The starting design is a 70-residue helical minibinder that rests its first, third and fourth helices against a redoxin domain-containing protein from Thermoflavifilum.

Starting design: ETFFELYIKYYKEFKKKNGKSFEYYLEQYKKYKKDGKSDREIYKKLRKEAKKDGVSFQQVLFMIQFALDQ

Target: MKYWPSIWIISLLFVSFSLRATAQDLSKSTQQVFISPQLSLHTLSGGEITLSQALGKHEFELFIFLSPECPLCQNYSVPLNDLYLKFHNYSIAWIGIIPGRGFSDEQIQDFINRYHIRFPVYVDADMQLTHVLGASVTPQVILLNRKGKLLYSGAIDNWAVSLGQQRTIITQHYLQDALNNSLKGIPLTITRTQPVGCYINDF

Here is the predicted structure of the unmutated complex.
């Protein structure tokens, strides 16, 4: 139960049980995340939806944290859309998340239209989902199974080295590998990476 | 848009709208850091200051993050 940064706020202190558990001593790929199915997300059509409604009955749940003005989110839209097209027929809920209230619905819709985002996007206006999942930058992806086990959290791939530096050749395809292995029932060897992105305004 | 282009865009918007420059916020960050404050505590203080100054803390946060990455 750990860890890093936001995971500790959910629990970290495994021992007691009260345990709410968050997670582990130590750390690793056995982390469970509890998210209230009644958690509310704002839709861009002006209403609200519960997390349960947005997820449906999929075996895997992929949360994609995005910000309309972040250049890495803009550039990563292409590989995210390609992965969506490759994997959308499998039992994976694709949930784009705009953390916080920093952008109007119009700004978010303009971002979706301009970058051709092919999966649903919701607003986590009060940051509850962001905090529970421990997202820290955009873009960041977090993959759970239906039972709340954290399978992967981190970067989409290793294209971005830092905010101002990108590789010419992508040699690590973290999200694609996590999706492939999860669908095949193969345990992931990489369950966390350090995402590169714009800080989420969580202060 | 690149991070540098976004940085220049925000810097120009900052200069046009505010009596305080971005350099003021970067210097405050460095001062608090020298005083031993954690990043979370520093950004909480800068958020409050940005609100009083009528500037976007999102822009302040991005510009500090980018400046420190260089």
């Amino acid at each position: 139960m750990k860890y890093w940064p936001s995971i500790w706020i959910i629990s970290l202190l495994f021992v007691s049980f009260s345990l709410r558990a968050t997670a582990q001593d130590l750390s690793k790929s056995t982390q469970q995340v509890f998210i209230s199915p009644q958690l509310s997300l704002h839709t861009l059509s002006g209403g609200e939806i519960t997390l349960s409604q947005a997820l449906g009955k999929h075996e895997f749940e992929l949360f994609i944290f995005l910000s309309p003005e972040c250049p890495l989110c803009q550039n990563y839209s292409v590989p995210l859309n390609d992965l969506y097209l490759k994997f959308h027929n499998y039992s994976i809920a694709w949930i784009g998340i705009i953390p916080g209230r920093g952008f109007s619905d119009e700004q978010i819709q303009d971002f979706i239209n301009r970058y051709h985002i092919r999966f649903p996007v919701y607003v986590d206006a009060d940051m509850q989902l962001t905090h529970v999942l421990g997202a820290s930058v955009t873009p960041q992806v977090i993959l759970l199974n239906r039972k709340g086990k954290l399978l992967y959290s981190g970067a989409i791939d290793n294209w971005a080295v830092s905010l101002g530096q990108q590789r010419t050749i992508i040699t690590q395809h973290y999200l694609q590998d996590a999706l492939n292995n999860s669908l095949k029932g193969i345990p992931l060897t990489i369950t966390r990476t350090q995402p590169v992105g714009c800080y989420i305004n969580d202060f | 848009e690149t991070f540098f282009e976004l940085y220049i865009k925000y810097y120009k918007e900052f200069k046009k709208k505010n009596g305080k420059s971005f350099e003021y916020y970067l210097e405050q960050y460095k001062k608090y850091k020298k005083d031993g404050k954690s990043d979370r505590e520093i950004y909480k203080k800068l958020r409050k200051e940005a609100k009083k100054d009528g500037v976007s803390f999102q822009q302040v946060l991005f510009m500090i993050q980018f400046a420190l990455d260089q």

On binder helix 1, Phe3 and Leu6 gather around target Pro71, while Tyr10 hydrogen-bonds to target Glu69. Helix 3 meets the target's tail at Asp202 and Phe203. Helix 4 spans the target loops bearing Leu163 and Tyr199, with binder Gln65 bonding to the backbone of target Gly197 and Tyr199.

Every structure and outcome here comes from prediction rather than measurement. Each round edits the working design, the best so far, and only improvements carry forward.

## Round 1: position 62

Does changing phenylalanine 62 to tyrosine make a better or a worse binder? A better one, by prediction, so the edit stays. On helix 4, Phe62 has no stable contact, whereas Tyr62 lies against target Cys198. The added hydroxyl may help settle the ring beside that loop.

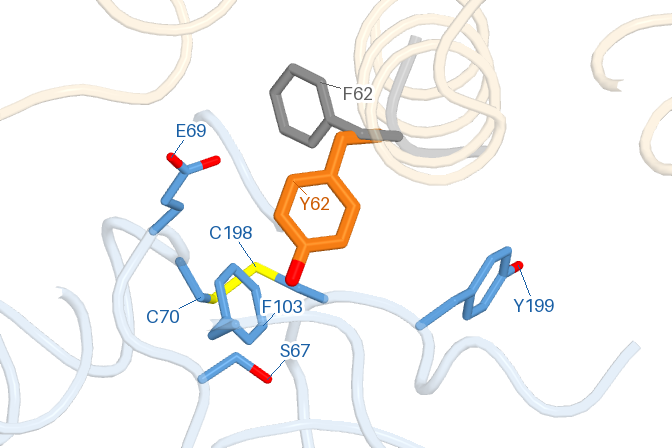
Phenylalanine 62 to tyrosine near target Glu69, Cys198 and Tyr199, with the old side chain gray, the new one orange and target residues blue. Each close-up shows one of several predicted models, with close polar atoms joined by dashes; the discussion ignores those that don't recur across predictions.

## Round 2: positions 10 and 66

Where would you sort tyrosine 10 to serine with phenylalanine 66 to tyrosine: stronger, weaker or unchanged? Much weaker, as modelled. Beforehand, Tyr10 bonds to target Glu69 and Phe66, on helix 4, grazes target Leu163. Serine is probably too short to keep that bond, but the variant cannot be placed reliably, so its contacts are unknown.

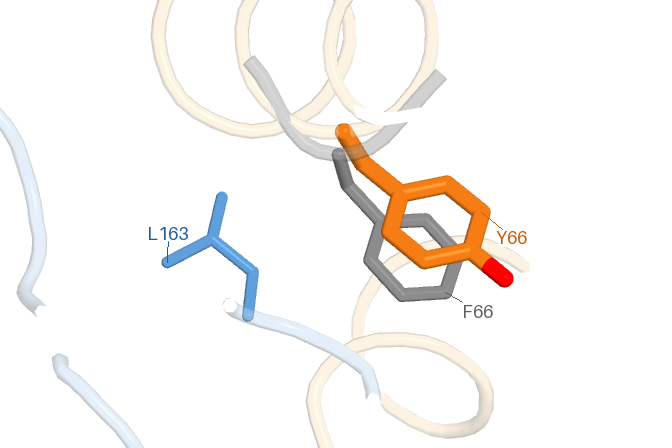
Phenylalanine 66 to tyrosine beside target Leu163.

## Round 3: positions 40 and 43

Do arginine 40 to glutamine and tyrosine 43 to methionine affect binding? They seem to: predicted binding weakens greatly. Both helix 3 positions still touch target Phe203, but position 40 loses its bond to the target's Asp202 backbone and position 43 leaves target Tyr199. Binder Leu61 also slips off Phe203. The tail may need arginine's reach, tyrosine's broad ring, or both.

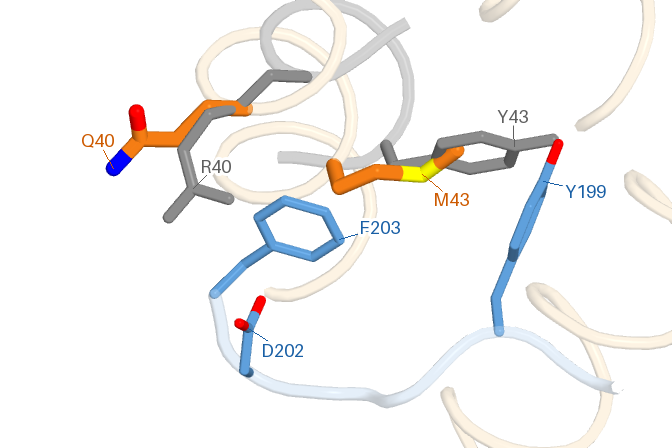
Arginine 40 to glutamine and tyrosine 43 to methionine, with target Tyr199, Asp202 and Phe203.

## Round 4: positions 47 and 66

Do arginine 47 to lysine and phenylalanine 66 to tyrosine compromise the working design? No, they are a predicted improvement, and both are kept. Lys47, on helix 3, preserves arginine's packing and backbone bond with target Phe203 and adds a hydrogen bond to target Asn201. Tyr66 only brushes target Leu163 and now Gly164. The new bond is a plausible cause, though neither edit is tested alone.

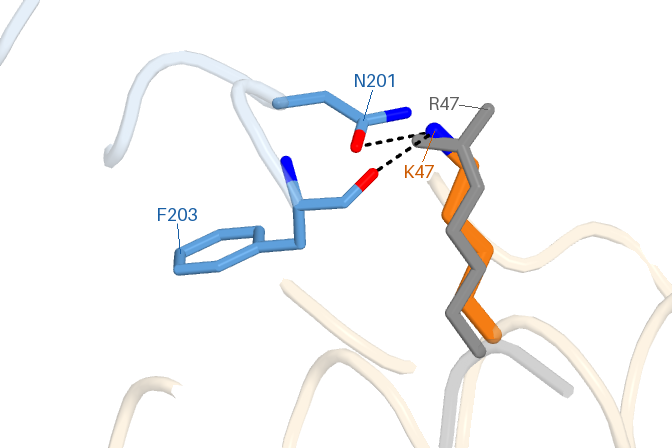
Arginine 47 to lysine beside target Asn201 and Phe203.

## Round 5: positions 3 and 4

With phenylalanine 3 to leucine and phenylalanine 4 to lysine, does binding drop? Yes, computed binding drops steeply. Leu3 keeps target Pro71, Leu72 and Leu163, trading Cys198 for Trp159, Gly164 and Gln166. Position 4, previously free of the target, skims Gly164. Elsewhere, binder Lys47 loses target Asn201, and binder Tyr10 switches from target Glu69's side chain to its backbone. These polar changes may outweigh the wider packing.

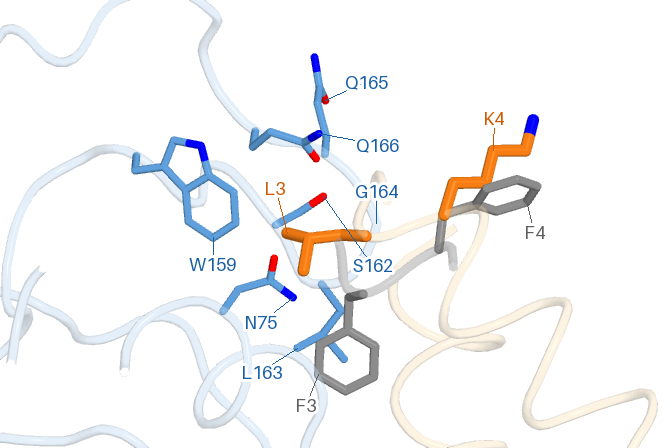
Phenylalanine 3 to leucine and phenylalanine 4 to lysine near target Trp159, Gly164 and Gln166, with the old binder laid onto the new pose.

## Round 6: positions 62 and 69

Would you expect a better or a worse binder from tyrosine 62 to phenylalanine plus aspartate 69 to glutamate? A worse one, the prediction says. Phe62 loses target Glu69 and hardly reaches Cys198. At the end of helix 4, the binder's new glutamate holds target Leu163 but lacks aspartate's bonds to Ser162 and Gly164. Undoing round 1 probably explains at least part of the decline.

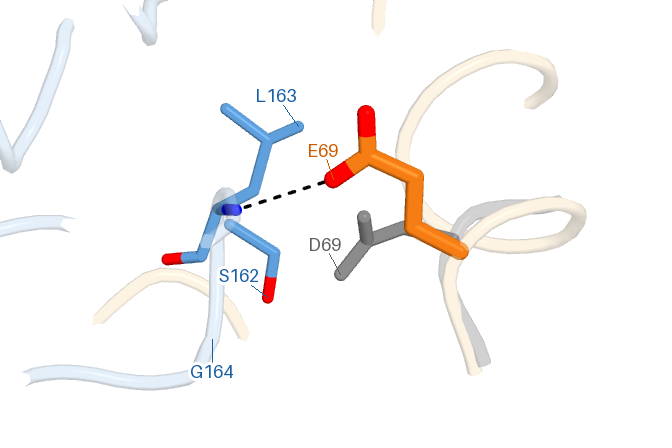
Aspartate 69 to glutamate beside target Ser162, Leu163 and Gly164.

## Round 7: positions 1 and 61

Is the binder stronger, weaker or unchanged after glutamate 1 to histidine and leucine 61 to threonine? It is predicted to be far weaker. At the binder's tip, His1 exchanges target Pro71 for packing and a hydrogen bond with Tyr115. On helix 4, Thr61 bonds to target Asn201 but gives up Tyr199 and Phe203. A small polar side chain likely covers those rings poorly.

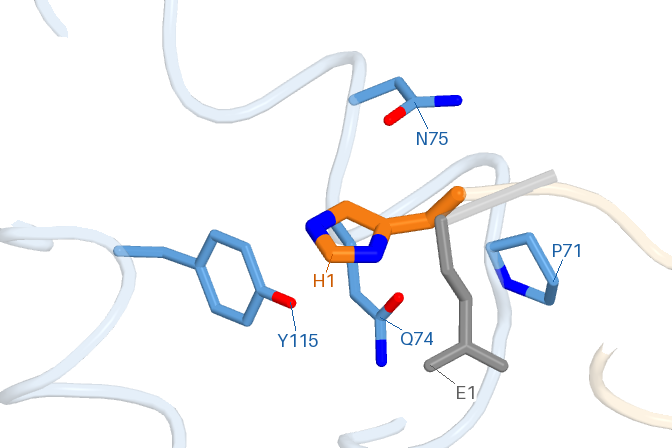
Glutamate 1 to histidine near target Pro71, Asn75 and Tyr115.

## Round 8: positions 3 and 43

Does binding respond to phenylalanine 3 to valine with tyrosine 43 to leucine? It appears to: modelled binding weakens sharply. The edits remove one ring from the target patch around Leu72 and another from target Tyr199 and Phe203. Smaller side chains may leave gaps, but no trustworthy pose emerges to confirm this.

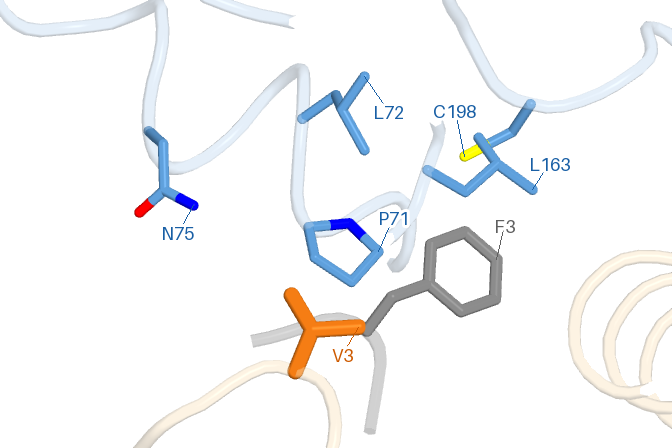
Phenylalanine 3 to valine near target Pro71, Leu72 and Leu163, with the variant laid onto the earlier design's pose.

## Round 9: position 6

Does leucine 6 to isoleucine compromise binding? Yes, severely, in the prediction. Either helix 1 residue touches target Pro71, but binder Phe3 now loses target Cys198 while binder Tyr62 gains Pro71. Isoleucine branches closer to the backbone and may nudge its neighbours, though such modest changes hardly explain so large a loss.

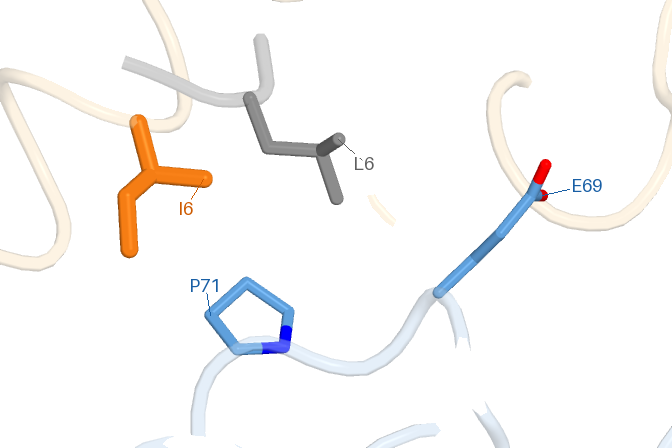
Leucine 6 to isoleucine beside target Glu69 and Pro71.

## Round 10: positions 3, 4, 11 and 30

Take phenylalanine 3 to leucine, phenylalanine 4 to lysine, tyrosine 11 to lysine and lysine 30 to arginine: does binding drop? No, predicted binding climbs, and all four join the working design.

The binder shifts. Leu3 leaves target Pro71 and Cys198 to nestle among Leu72, Trp159 and Leu163 through Gln166, its backbone bonding to Gln166. Lys4 grazes target Gly164. Binder Tyr10 replaces Leu6 against target Pro71, and binder Ser56 takes over the bond to target Glu69's side chain.

Only Lys11 on helix 1 and Arg30 on helix 2 distinguish this variant from round 5. Neither position steadily touches the target, so their influence is presumably indirect, perhaps through how the helices settle.

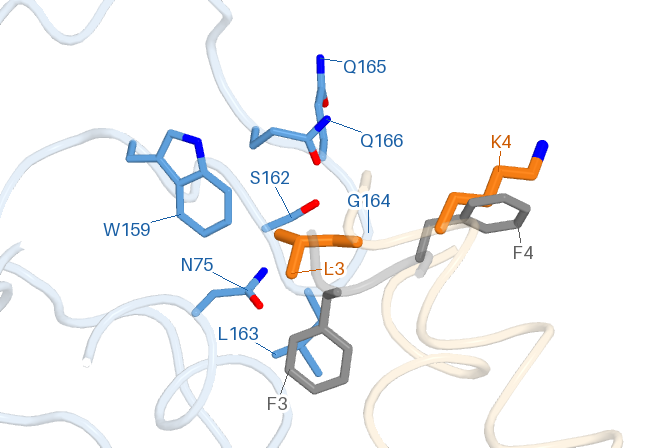
Phenylalanine 3 to leucine and phenylalanine 4 to lysine near target Trp159, Leu163 and Gln166, with the old binder laid onto the new pose.

## Round 11: positions 3, 40, 59 and 66

Is the binder better or worse with leucine 3 to tyrosine, arginine 40 to lysine, glutamine 59 to arginine and tyrosine 66 to alanine? Far worse, as computed. Tyr3 retreats toward target Pro71, abandoning Trp159 and Gln166, and Lys40 misses the target's Asp202 backbone. On helix 4, Arg59 loosens contact with target Glu69, and tiny Ala66 loses target Leu163 and Gly164. Any of these could contribute.

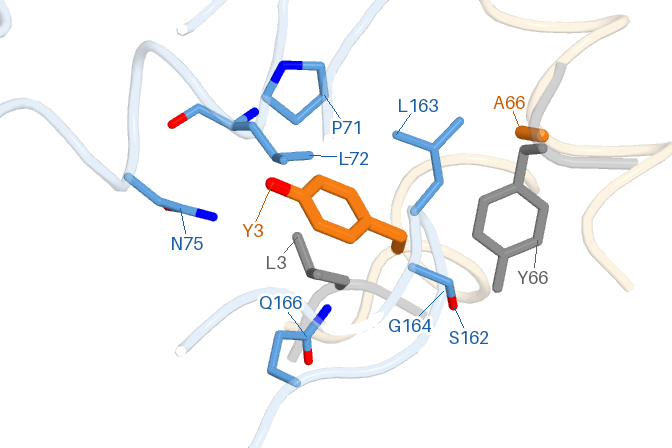
Leucine 3 to tyrosine and tyrosine 66 to alanine, with target Pro71, Leu163 and Gln166.

## Round 12: positions 3 and 61

How would you class leucine 3 to methionine with leucine 61 to alanine: stronger, weaker or unchanged? Much weaker, by prediction. Met3 stays near target Trp159 but loses the backbone bond to Gln166. Ala61 leaves target Tyr199 and Phe203, as threonine does, again suggesting that those rings need hydrophobic bulk, although methionine may share the blame.

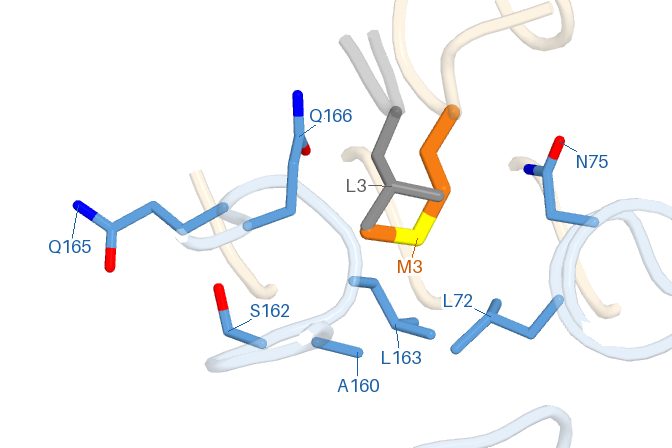
Leucine 3 to methionine near target Leu72, Leu163 and Gln166.

## Round 13: positions 3, 23, 63 and 69

Do leucine 3 to methionine, glutamate 23 to aspartate, methionine 63 to leucine and aspartate 69 to glutamate alter binding? They seem to: expected binding falls a long way. Met3 retains most of leucine's contacts, and positions 23 and 63 remain off the interface. Binder Glu69 swaps target Ser162 for Leu163. Binder Arg40 loses its bond to target Asp202, and binder Lys44 leaves Phe203, perhaps outweighing a new salt bridge from binder Lys17 to target Glu69.

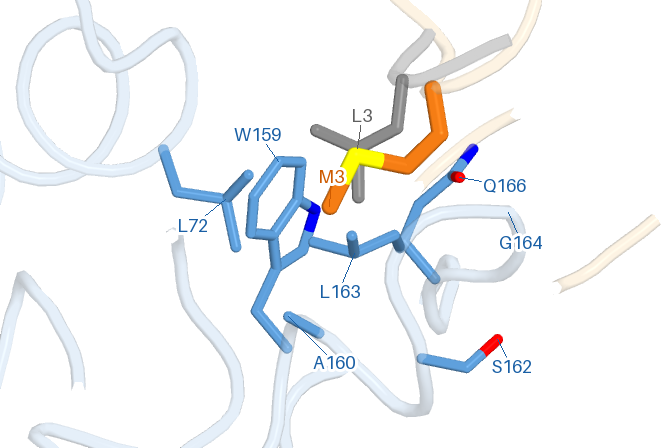
Leucine 3 to methionine near target Trp159, Ala160 and Gln166.

## Round 14: positions 24 and 69

Do tyrosine 24 to lysine and aspartate 69 to glutamate set the working design back? No, predicted binding improves, and both carry forward. Position 24, on helix 2, has no lasting target contact either way. Binder Glu69 gives up target Ser162 to lie against Leu163 and bond to its backbone, and binder Tyr62 gains Leu163 too. Glutamate's extra length may suit this loop, but it also appears in losing variants, so it cannot take sole credit.

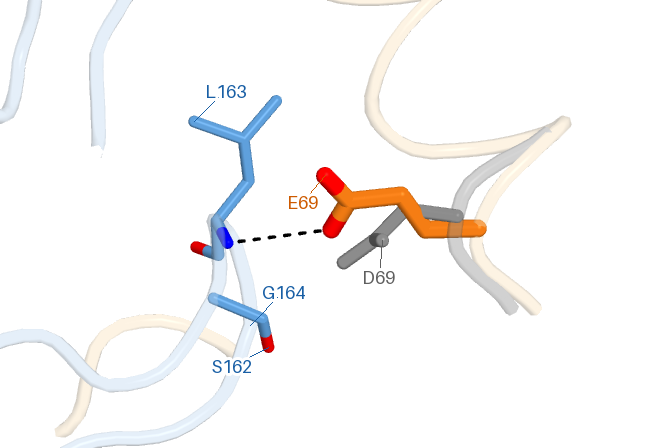
Aspartate 69 to glutamate beside target Ser162, Leu163 and Gly164.

## Round 15: positions 3 and 10

Consider leucine 3 to phenylalanine with tyrosine 10 to glutamine: does binding fall? Yes, modelled binding falls heavily. Phe3 keeps most of leucine's partners and adds target Asn75, Tyr76 and Ala160, while Gln10 preserves tyrosine's contacts. Farther away, binder Lys47 and Gln58 lose their bonds to target Asn201 and Tyr199, respectively. The cost may lie in those distant losses.

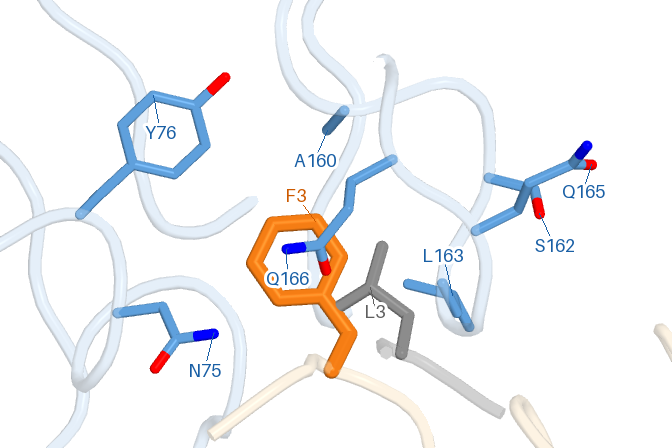
Leucine 3 to phenylalanine near target Asn75, Tyr76 and Ala160.

## Round 16: position 3

Does leucine 3 to methionine alone give a better or a worse binder? A far worse one, according to the prediction. Met3 leaves the target's Trp159 pocket and merely brushes Asn75. The pose moves, separating binder Tyr10, Lys47 and Ser56 from target Pro71, Asn201 and Glu69, respectively. Branched leucine probably seats helix 1 more firmly than flexible methionine.

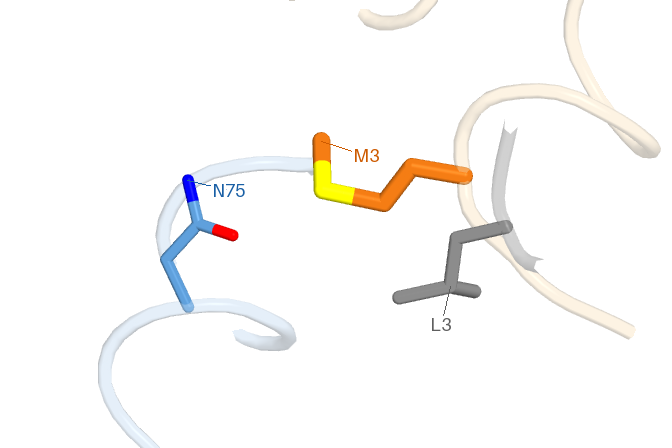
Leucine 3 to methionine near target Asn75, with the old binder laid onto the new pose.

## What the predictions favor

The best design comes from round 14 and is predicted to bind far better than the start, with a confidently modelled interface. It carries Leu3, Lys4, Lys11, Lys24, Arg30, Lys47, Tyr62, Tyr66 and Glu69.

Final design: ETLKELYIKYKKEFKKKNGKSFEKYLEQYRKYKKDGKSDREIYKKLKKEAKKDGVSFQQVLYMIQYALEQ

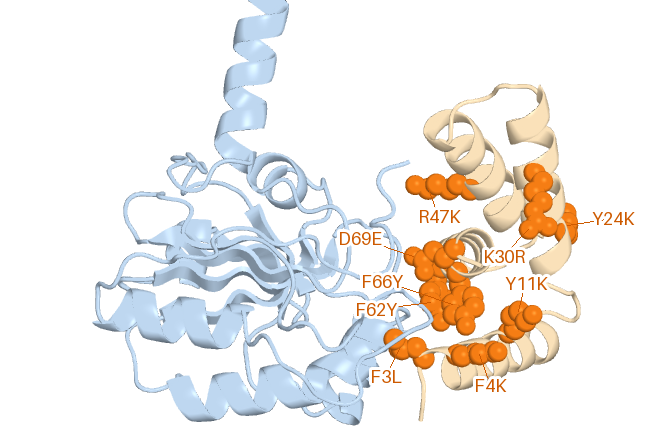
The final complex, with the target pale blue, the binder pale orange and side chains that differ from the start as orange spheres.

On helix 1, the predictions favor Leu3 against target Leu72, Trp159 and Gln166, though it succeeds only once Lys11 and Arg30 accompany it. Binder Tyr10 and Ser56 offer hydrogen bonds to target Glu69.

At the target's tail, they favor long hydrogen-bond donors at binder positions 40 and 47, an aromatic ring at 43 and hydrophobic Leu61 against target Tyr199 and Phe203. On helix 4, Tyr62 beside target Cys198 is the only isolated gain. Binder Gln65 supplies bonds to the target backbone, while binder Tyr66 and Glu69 cover target Leu163.

They disfavor methionine at binder position 3 and isoleucine at 6 and, less certainly because the edits come in groups, smaller residues at 10, 40, 43 and 61. They also warn against gaining local packing at the expense of hydrogen bonds elsewhere.